The target is an acyl-CoA thioesterase from Bacteroidia.

Target sequence: MMKFNHSLPVQIRFNDTDPAQHVNNSVYQEYLDLGRLAYFRKVMGRTMVFNDLSLVIASIKIDFFKPVLLSDRIRVETRITTLGNKSLEMVQQVVRAGEEEPCAVGTTVLVCFDYRHQRSEVIPERWREKINRFEGAV

Starting minibinder sequence: SFEVTPGARKISEKTRRIGNRRARLVLYRNPDGTYEILLRFEDPRYNTVHFRGAPSEEEVIRAAESYRLQ

Predicted starting complex, target first:
């Protein structure tokens, strides 16, 4: 089983749900966005440089396994699983409190991108070091 | 890029505007009765978005059409 070192509790809102009180499938991406933002703030925080480089989403897959209800308490768990030369792969899951099996899983490929030159770039060594320190070398 | 579920059957294919971008949407029915949809955007920075396991066509299409490009 994959282990996650980062978790963010997420508030389910009434407007997230349909009349049967199931969270709409369209809303799960917003939960994943929150978890991803919190992850990068934790892992790369104030040492992260916003010059001309950022991580941009190249591909995302969301797998839905079981419904989340308005009455549920959930968290988003986030982990970088692969650290490539110019890209990385991130796995996230939406999980009910007290459970380990996910309700949904997101798999994201992010690419390091230079906005000034409009091209992909090698992930800075400083980012790589912080990720490896947090995840225990990927 | 991500692969479609083995055994998935194509139901429809349409071009739609998602936000201000054009994407090709391909809808599938999976062997377990769930629905899967693949979006291919024309923007080279954002190639694919993939949703799997939705209980109805309507829900998976809505998820795809509401997706926000980063």
């Amino acid at each position: 089983m994959m282990k996650f070192n980062h978790s963010l509790p997420v508030q389910i809102r009434f407007n997230d749900t349909d009349p049967a009180q199931h969270v709409n499938n369209s809303v799960y991406q917003e939960y994943l966005d929150l978890g991803r933002l919190a992850y990068f703030r934790k892992v790369m925080g104030r040492t992260m440089v916003f010059n001309d480089l950022s991580l941009v989403i190249a591909s995302i897959k969301i797998d839905f396994f079981k419904p989340v209800l308005l009455s549920d308490r959930i968290r988003v768990e986030t982990r970088i699983t692969t650290l490539g030369n110019k890209s990385l792969e991130m796995v996230q899951q939406v999980v009910r409190a007290g459970e380990e099996e996910p309700c949904a899983v997101g798999t994201t490929v992010l690419v390091c991108f230079d906005y000034r030159h409009q091209r992909s770039e090698v992930i800075p060594e400083r980012w790589r070091e912080k990720i490896n320190r947090f995840e225990g070398a990927v | 890029s991500f692969e479609v579920t083995p055994g998935a059957r194509k139901i429809s294919e349409k071009t739609r505007r998602i936000g201000n971008r054009r994407a090709r949407l391909v809808l599938y029915r999976n062997p377990d009765g769930t629905y899967e949809i693949l979006l291919r955007f024309e923007d080279p920075r954002y190639n694919t978005v993939h949703f799997r396991g939705a209980p109805s066509e309507e829900e998976v299409i809505r998820a795809a059409e509401s997706y926000r490009l980063q």

All the structures and effects on binding described here come from computational prediction, and none has been measured in a laboratory.

## Round 1: position 49

Would a binder with glutamate in place of Val49 outcompete the starting design? No, it is predicted to lose by a wide margin. Val49 sits in the binder's fourth strand, which pairs with a target strand, and rests against the target's Ile60. With glutamate, no reliable complex emerges, probably because a charge is costly against this hydrophobic neighbour. The starting sequence remains the working design.

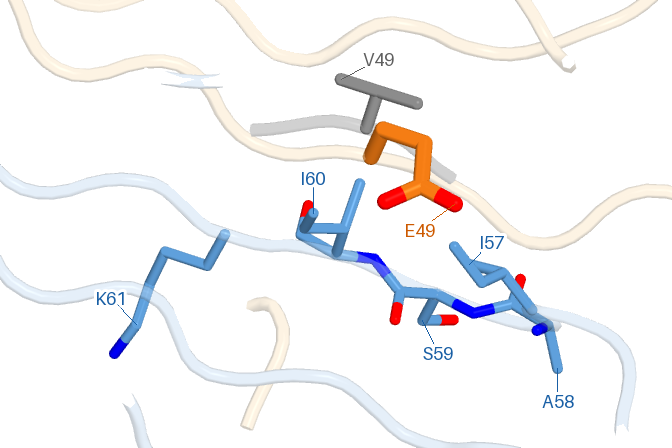
Glutamate (orange) in place of Val49 (gray), overlaid on the earlier pose, with target residues Ile57 to Lys61 in blue. The close-ups each come from a single predicted structure, whose polar contacts are dashed; only those that persist from model to model count as bonds in the text.

## Round 2: positions 48, 54 and 67

How does complex formation respond to valine in place of Thr48, phenylalanine in place of Ala54 and leucine in place of Tyr67? It is predicted to be disfavoured. On the binder's strand, Val48 trades a hydrogen bond to target Ser59 for a backbone bond to Ala58, and Phe54 packs against target Asn25 and Phe64. In the tail, Leu67 keeps tyrosine's contact with target Gln29 but loses Ile60.

Elsewhere, binder Arg68 gains a salt bridge to target Glu30, while binder Phe51 leaves target Phe64 and binder Gln70 leaves target Asp33 and Ile57. These losses may outweigh the gains, and the edits are dropped.

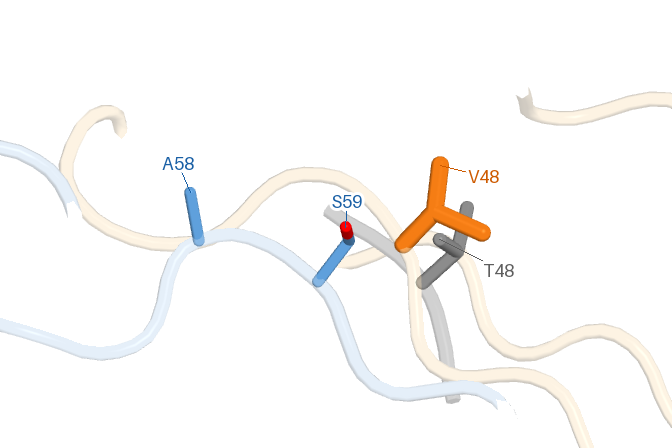
Valine in place of Thr48, beside target Ala58 and Ser59.

## Round 3: positions 2, 45 and 47

Is there any binding penalty from tyrosine in place of Phe2, asparagine in place of Arg45 and tryptophan in place of Asn47? Yes, a penalty is predicted. All three lie in binder loops. Tyr2 keeps target Ser59 and Lys61 but loses Ile60 and Thr107, and the shorter Asn45 gives up target Phe113. Trp47 only preserves the backbone hydrogen bond to target Ala58. Thinner packing is a plausible cause.

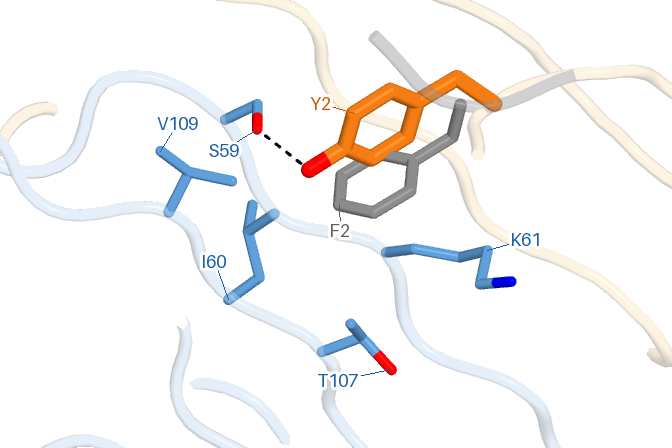
Tyrosine in place of Phe2, near target Ser59, Ile60, Lys61 and Thr107.

## Round 4: position 49

In the model, does phenylalanine in place of Val49 tighten or loosen the complex? It loosens the modelled complex greatly, leaving the binder without a dependable placement. Phenylalanine is hydrophobic, so that property alone is not enough. Taken with the glutamate result, this suggests that the space against target Ile60 suits a compact, nonpolar side chain.

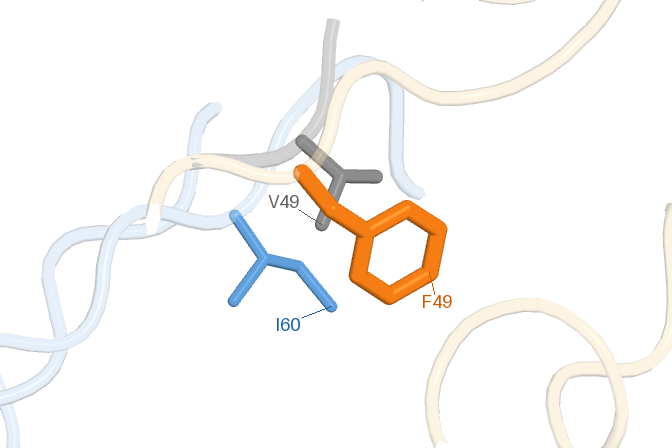
Phenylalanine in place of Val49, beside target Ile60.

## Round 5: position 52

What does leucine in place of Arg52 do to binding? It weakens predicted binding severely, and the docking becomes uncertain. On the binder's strand, Arg52 makes backbone hydrogen bonds to target Ile62 and Phe64 and a salt bridge to Asp63. Leucine could offer the same backbone but no charge, so the bridge probably matters more than any repulsion from the target's nearby Lys61.

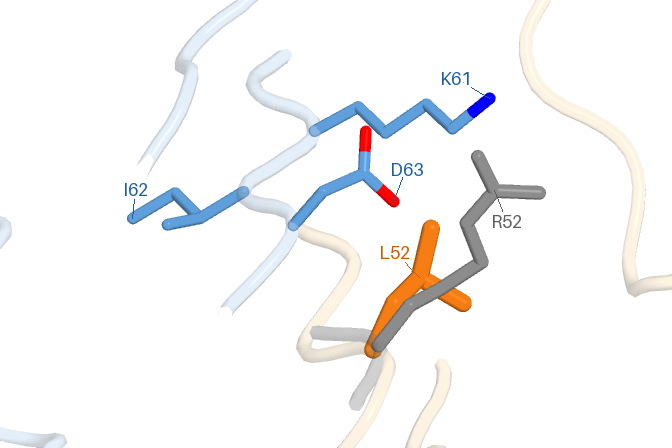
Leucine in place of Arg52, with target Lys61, Ile62 and Asp63.

## Round 6: positions 52, 59 and 70

With isoleucine in place of Arg52, tyrosine in place of Glu59 and serine in place of Gln70, would binding suffer? Yes, it is expected to suffer badly, and no trustworthy pose remains. Replacing Glu59 in the binder's helix removes a like charge near target Asp18. However, the other edits remove the side chains that bond to target Asp63 and Asp33. Round 5 suggests that losing the arginine could be enough.

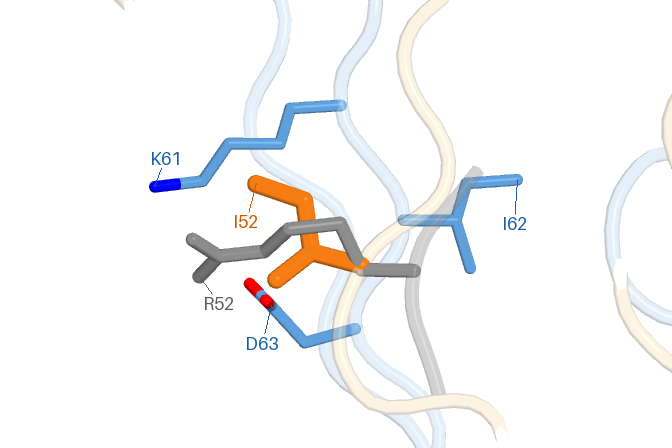
Isoleucine in place of Arg52, with target Lys61, Ile62 and Asp63.

## Round 7: positions 53, 63 and 67

Would aspartate in place of Gly53, methionine in place of Ala63 and histidine in place of Tyr67 outcompete the working design? No, the variant is predicted to lose heavily. Binder Gly53 only grazes target Phe64, the helix's Ala63 fits against target Asn25 and Ser26, and binder Tyr67 lies on target Gln29 and Ile60. Methionine may crowd the helix contact, but the variant cannot be placed well enough to tell.

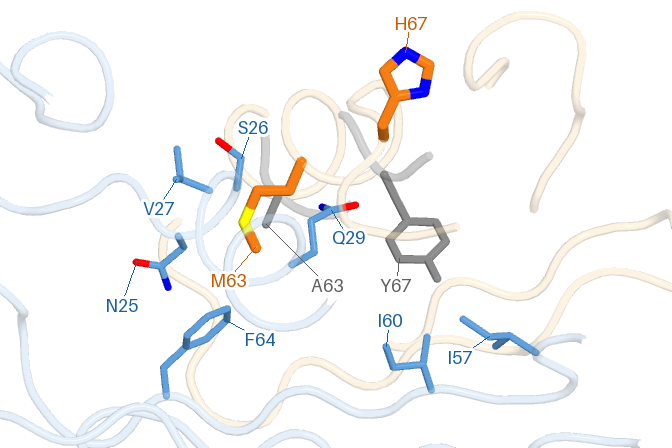
Histidine in place of Tyr67 and methionine in place of Ala63, overlaid on the earlier pose near target Asn25, Ser26, Gln29 and Ile60.

## Round 8: positions 51, 52 and 70

What happens to complex formation with tryptophan in place of Phe51, histidine in place of Arg52 and lysine in place of Gln70? It is predicted to be strongly disfavoured, with no settled binding arrangement. Tryptophan may be too large where binder Phe51 meets target Ile62 and Phe64, and mostly neutral histidine is a poor salt-bridge partner for target Asp63. Any benefit of lysine near target Asp33 cannot be separated out.

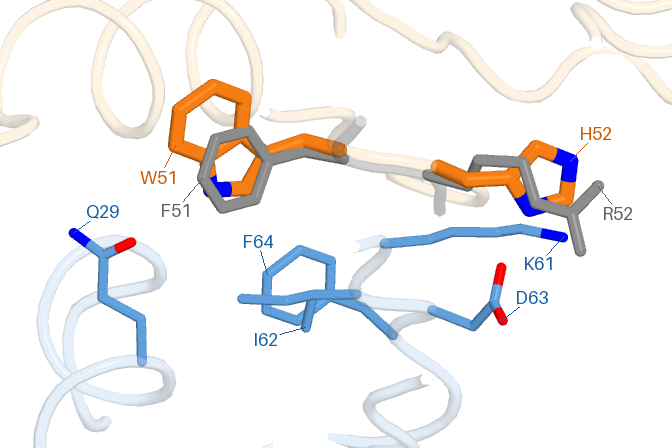
Histidine in place of Arg52 and tryptophan in place of Phe51, with target Gln29 and Lys61 to Phe64.

## Round 9: position 2

Does isoleucine in place of Phe2 carry a binding penalty? None is predicted, and no bonus either. The ring lies across target Ser59, Ile60, Lys61 and Thr107, whereas isoleucine merely brushes Ser59. That packing apparently contributes less than its extent suggests. The working design keeps Phe2.

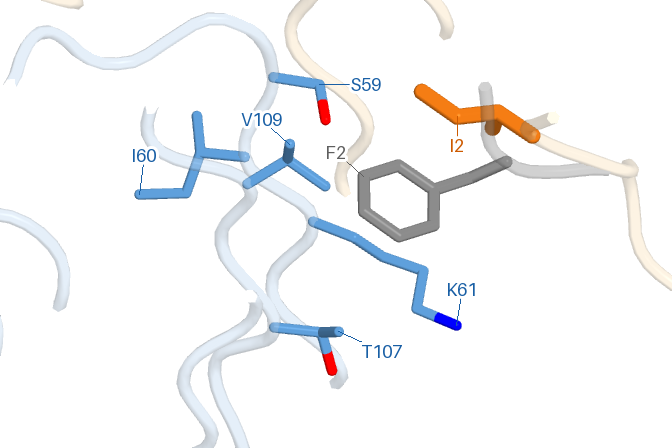
Isoleucine in place of Phe2, near target Ser59, Ile60, Lys61 and Thr107.

## Round 10: positions 2, 51 and 63

Do tyrosine in place of Phe2, tryptophan in place of Phe51 and aspartate in place of Ala63 tighten or loosen the modelled complex? They loosen it sharply in the prediction, and no new contacts can be trusted. Aspartate may bury a charge against target Asn25 and Ser26, while tryptophan may crowd target Ile62 and Phe64. Both aromatic edits have appeared in losing combinations before, but neither is tested alone.

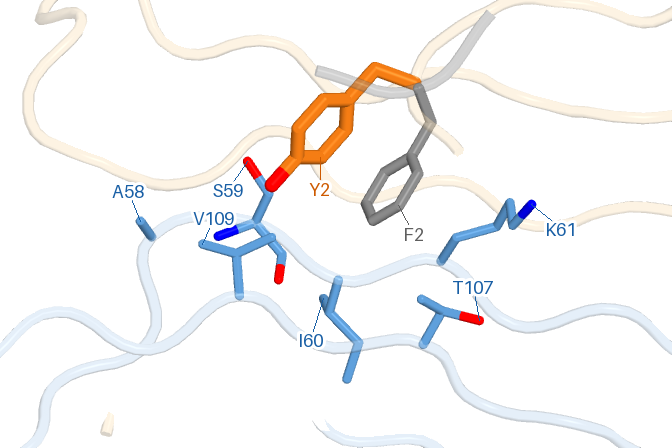
Tyrosine in place of Phe2, overlaid on the earlier pose near target Ala58 to Lys61 and Thr107 to Val109.

## Round 11: position 45

What does lysine in place of Arg45 do to binding? Nothing notable; predicted binding holds steady. The loop's contact with target Phe113 disappears, suggesting it is dispensable. Meanwhile, target Gln29 gains hydrogen bonds with binder Ala63 and Ser66 but loses its packing with binder Tyr67. Arg45 stays.

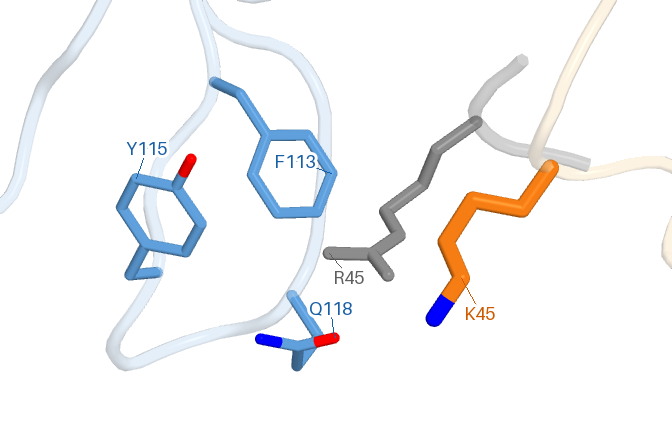
Lysine in place of Arg45, near target Phe113, Tyr115 and Gln118.

## Round 12: position 47

With glutamine in place of Asn47, would binding suffer? No, it is predicted to improve greatly. In the loop just before the binder's pairing strand, asparagine makes a backbone hydrogen bond to target Ala58. Glutamine instead packs against target Ile57 and Ala58, plausibly because its extra methylene gives it the reach to cover these nonpolar residues. This variant becomes the working design.

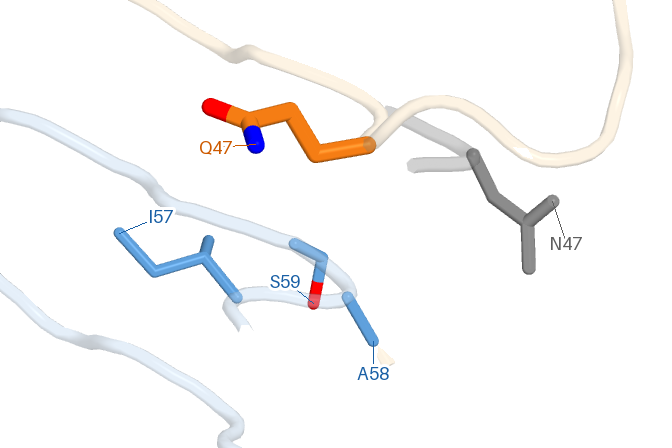
Glutamine in place of Asn47, beside target Ile57, Ala58 and Ser59.

## Round 13: positions 2, 48 and 53

Would leucine in place of Phe2, valine in place of Thr48 and glutamate in place of Gly53 outcompete the new working design? No, they are predicted to fall far behind, with no credible pose. Binder Phe2, which now also reaches target Val109, has already tolerated isoleucine, and Thr48 now bonds to target Ala58 and Ile60 through its backbone. Suspicion therefore falls on the added bulk and charge at position 53, beside target Phe64, though that edit is not isolated.

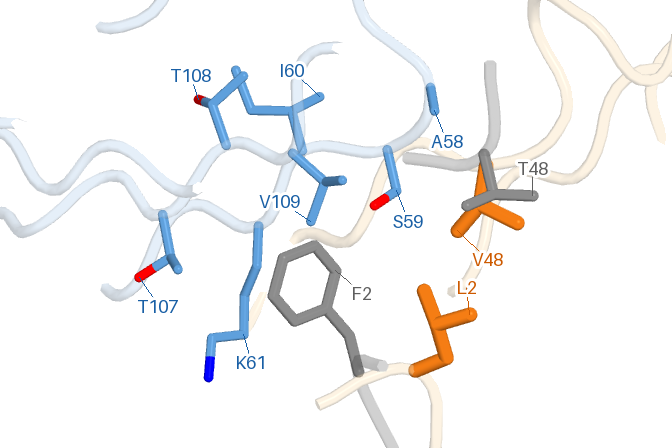
Leucine in place of Phe2 and valine in place of Thr48, overlaid on the earlier pose near target Ala58 to Lys61 and Thr107 to Val109.

## Round 14: position 66

How does arginine in place of Ser66 affect complex formation? It is predicted to leave it essentially unaffected. From the binder's helix, serine skims target Ser26 and Gln29. Arginine settles against Ser26, as does binder Ala63, but these added contacts bring no evident advantage, so Ser66 stays.

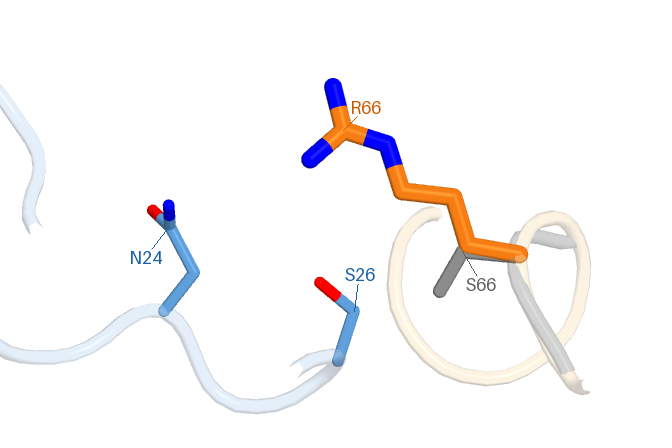
Arginine in place of Ser66, near target Asn24 and Ser26.

## Round 15: positions 48, 53 and 67

Is there a binding penalty from valine in place of Thr48, glutamate in place of Gly53 and phenylalanine in place of Tyr67? Yes, a large one is predicted, and the binder's position becomes unclear. Phenylalanine retains the ring that meets target Gln29 and Ile60, and valine resembles threonine in shape. Glutamate is the most drastic edit, and an acid at binder position 53 again accompanies a steep loss.

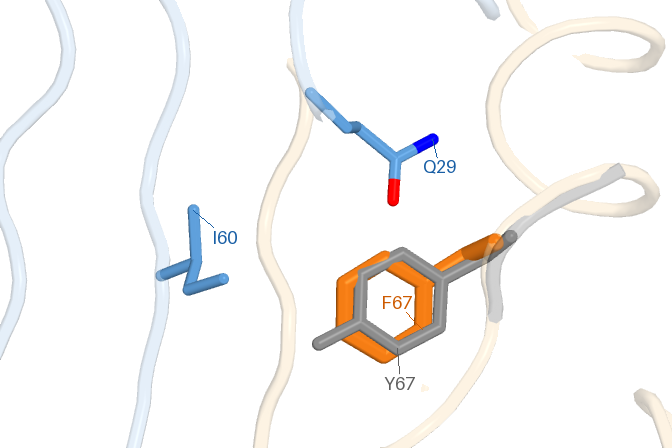
Phenylalanine in place of Tyr67, with target Gln29 and Ile60.

## Round 16: position 70

Does tyrosine in place of Gln70 tighten or loosen the complex? It loosens the computed complex. At the binder's tip, glutamine hydrogen-bonds to target Asp33 and touches Ile57. Tyrosine loses that bond but forms others to target Gln29 and Arg36, while packing against Gln29, Asp33 and Ile57. The contacts do not readily explain the loss, unless the Asp33 bond is especially valuable.

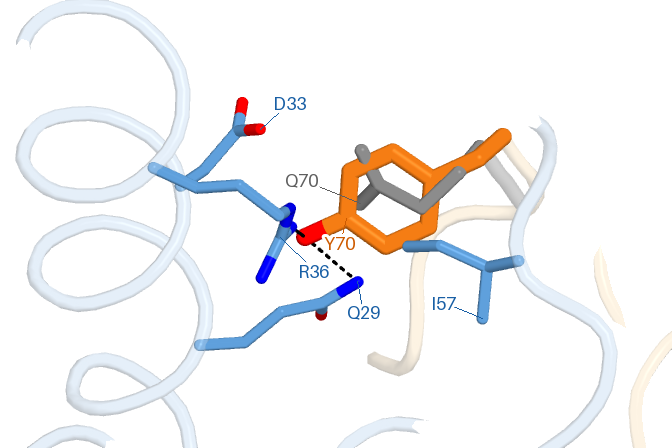
Tyrosine in place of Gln70, among target Gln29, Asp33, Arg36 and Ile57.

## Round 17: positions 48, 50 and 54

What do valine in place of Thr48, leucine in place of His50 and valine in place of Ala54 do to binding? They strengthen predicted binding. Binder Val48 and Leu50 preserve the backbone bonds to target Ala58, Ile60 and Ile62, and leucine lies along target Lys61 as histidine did. Val54 packs against target Asn25 and Phe64, which alanine scarcely reached.

Binder Ala63 also gains contact with target Ser26, while binder Phe2 loses target Thr107. Better nonpolar packing and valine's preference for strands may both help, but the credit belongs to the set. All three edits enter the working design.

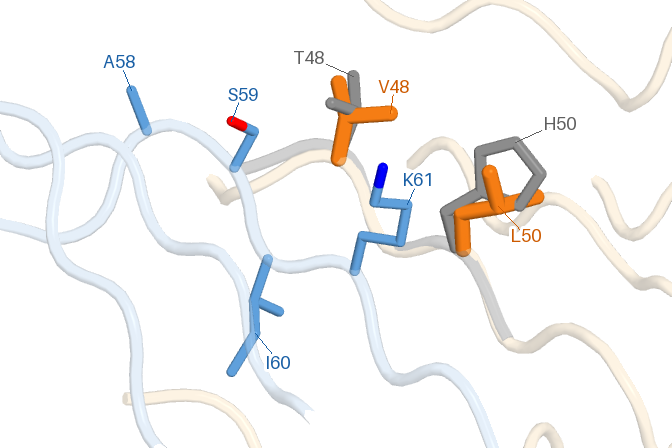
Leucine in place of His50 and valine in place of Thr48, along target Ala58 to Lys61.

## Round 18: positions 52, 67 and 68

With glutamate in place of Arg52, histidine in place of Tyr67 and serine in place of Arg68, would binding suffer? Yes, it is predicted to suffer greatly, and no convincing complex forms. The binder's two arginines make salt bridges to target Asp63 and Glu30. The edits remove both, put a like charge near Asp63 and shrink the ring lying on target Gln29 and Ile60. Lost charge pairing is a likely cause, and the working design stands.

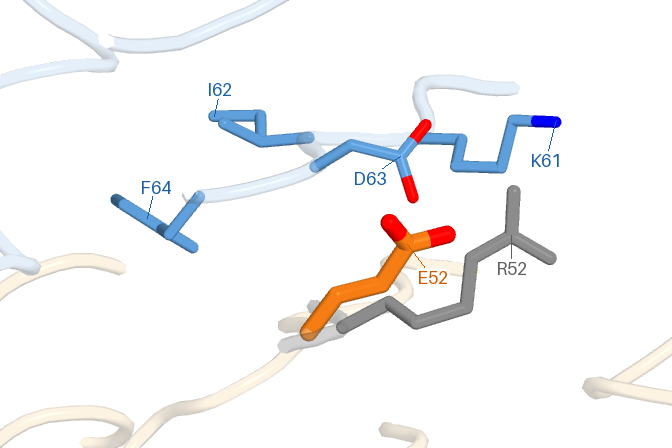
Glutamate in place of Arg52, overlaid on the earlier pose beside target Lys61 to Phe64.

## What the predictions favour

The best design overall carries glutamine in place of Asn47, valine in place of Thr48, leucine in place of His50 and valine in place of Ala54. It is predicted to bind far better than the start, with a confidently modelled interface.

Final sequence: SFEVTPGARKISEKTRRIGNRRARLVLYRNPDGTYEILLRFEDPRYQVVLFRGVPSEEEVIRAAESYRLQ

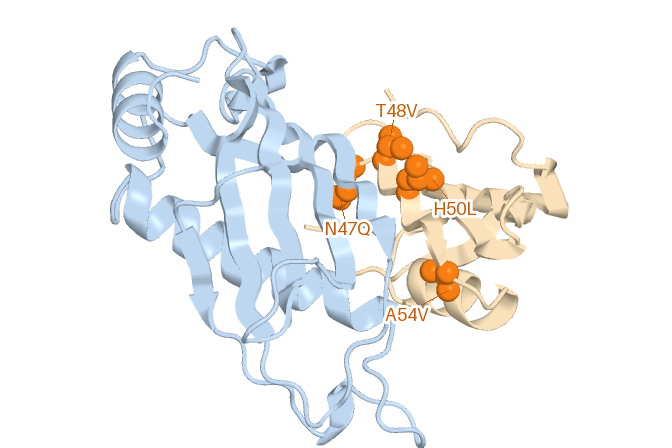
The whole final complex, with the target pale blue, the binder pale orange and side chains that differ from the start as orange spheres.

The predictions favour a binder strand that pairs, backbone to backbone, with the target from Ala58 to Phe64. Single edits give the clearest preferences: glutamine at binder position 47 against target Ile57 and Ala58, compact valine at 49 against target Ile60, and arginine at 52 opposite target Asp63. Beyond the strand, glutamine is preferred to tyrosine at 70, near target Asp33.

Combined edits give softer guidance. They favour the binder's aliphatic Val48, Leu50 and Val54 together, and support keeping Phe51 and Tyr67 for aromatic packing, small Gly53 and Ala63, and positively charged Arg68. Binder positions 2, 45 and 66 each tolerate the one replacement tested alone.

The predictions argue against an acid or a bulky ring at binder position 49, against losing the positive charge at 52 and, less certainly, against acids at 53, tryptophan at 51 and larger side chains at 63. They also give no automatic reward for extra contacts, which bring no gain at 66 and accompany a loss at 70.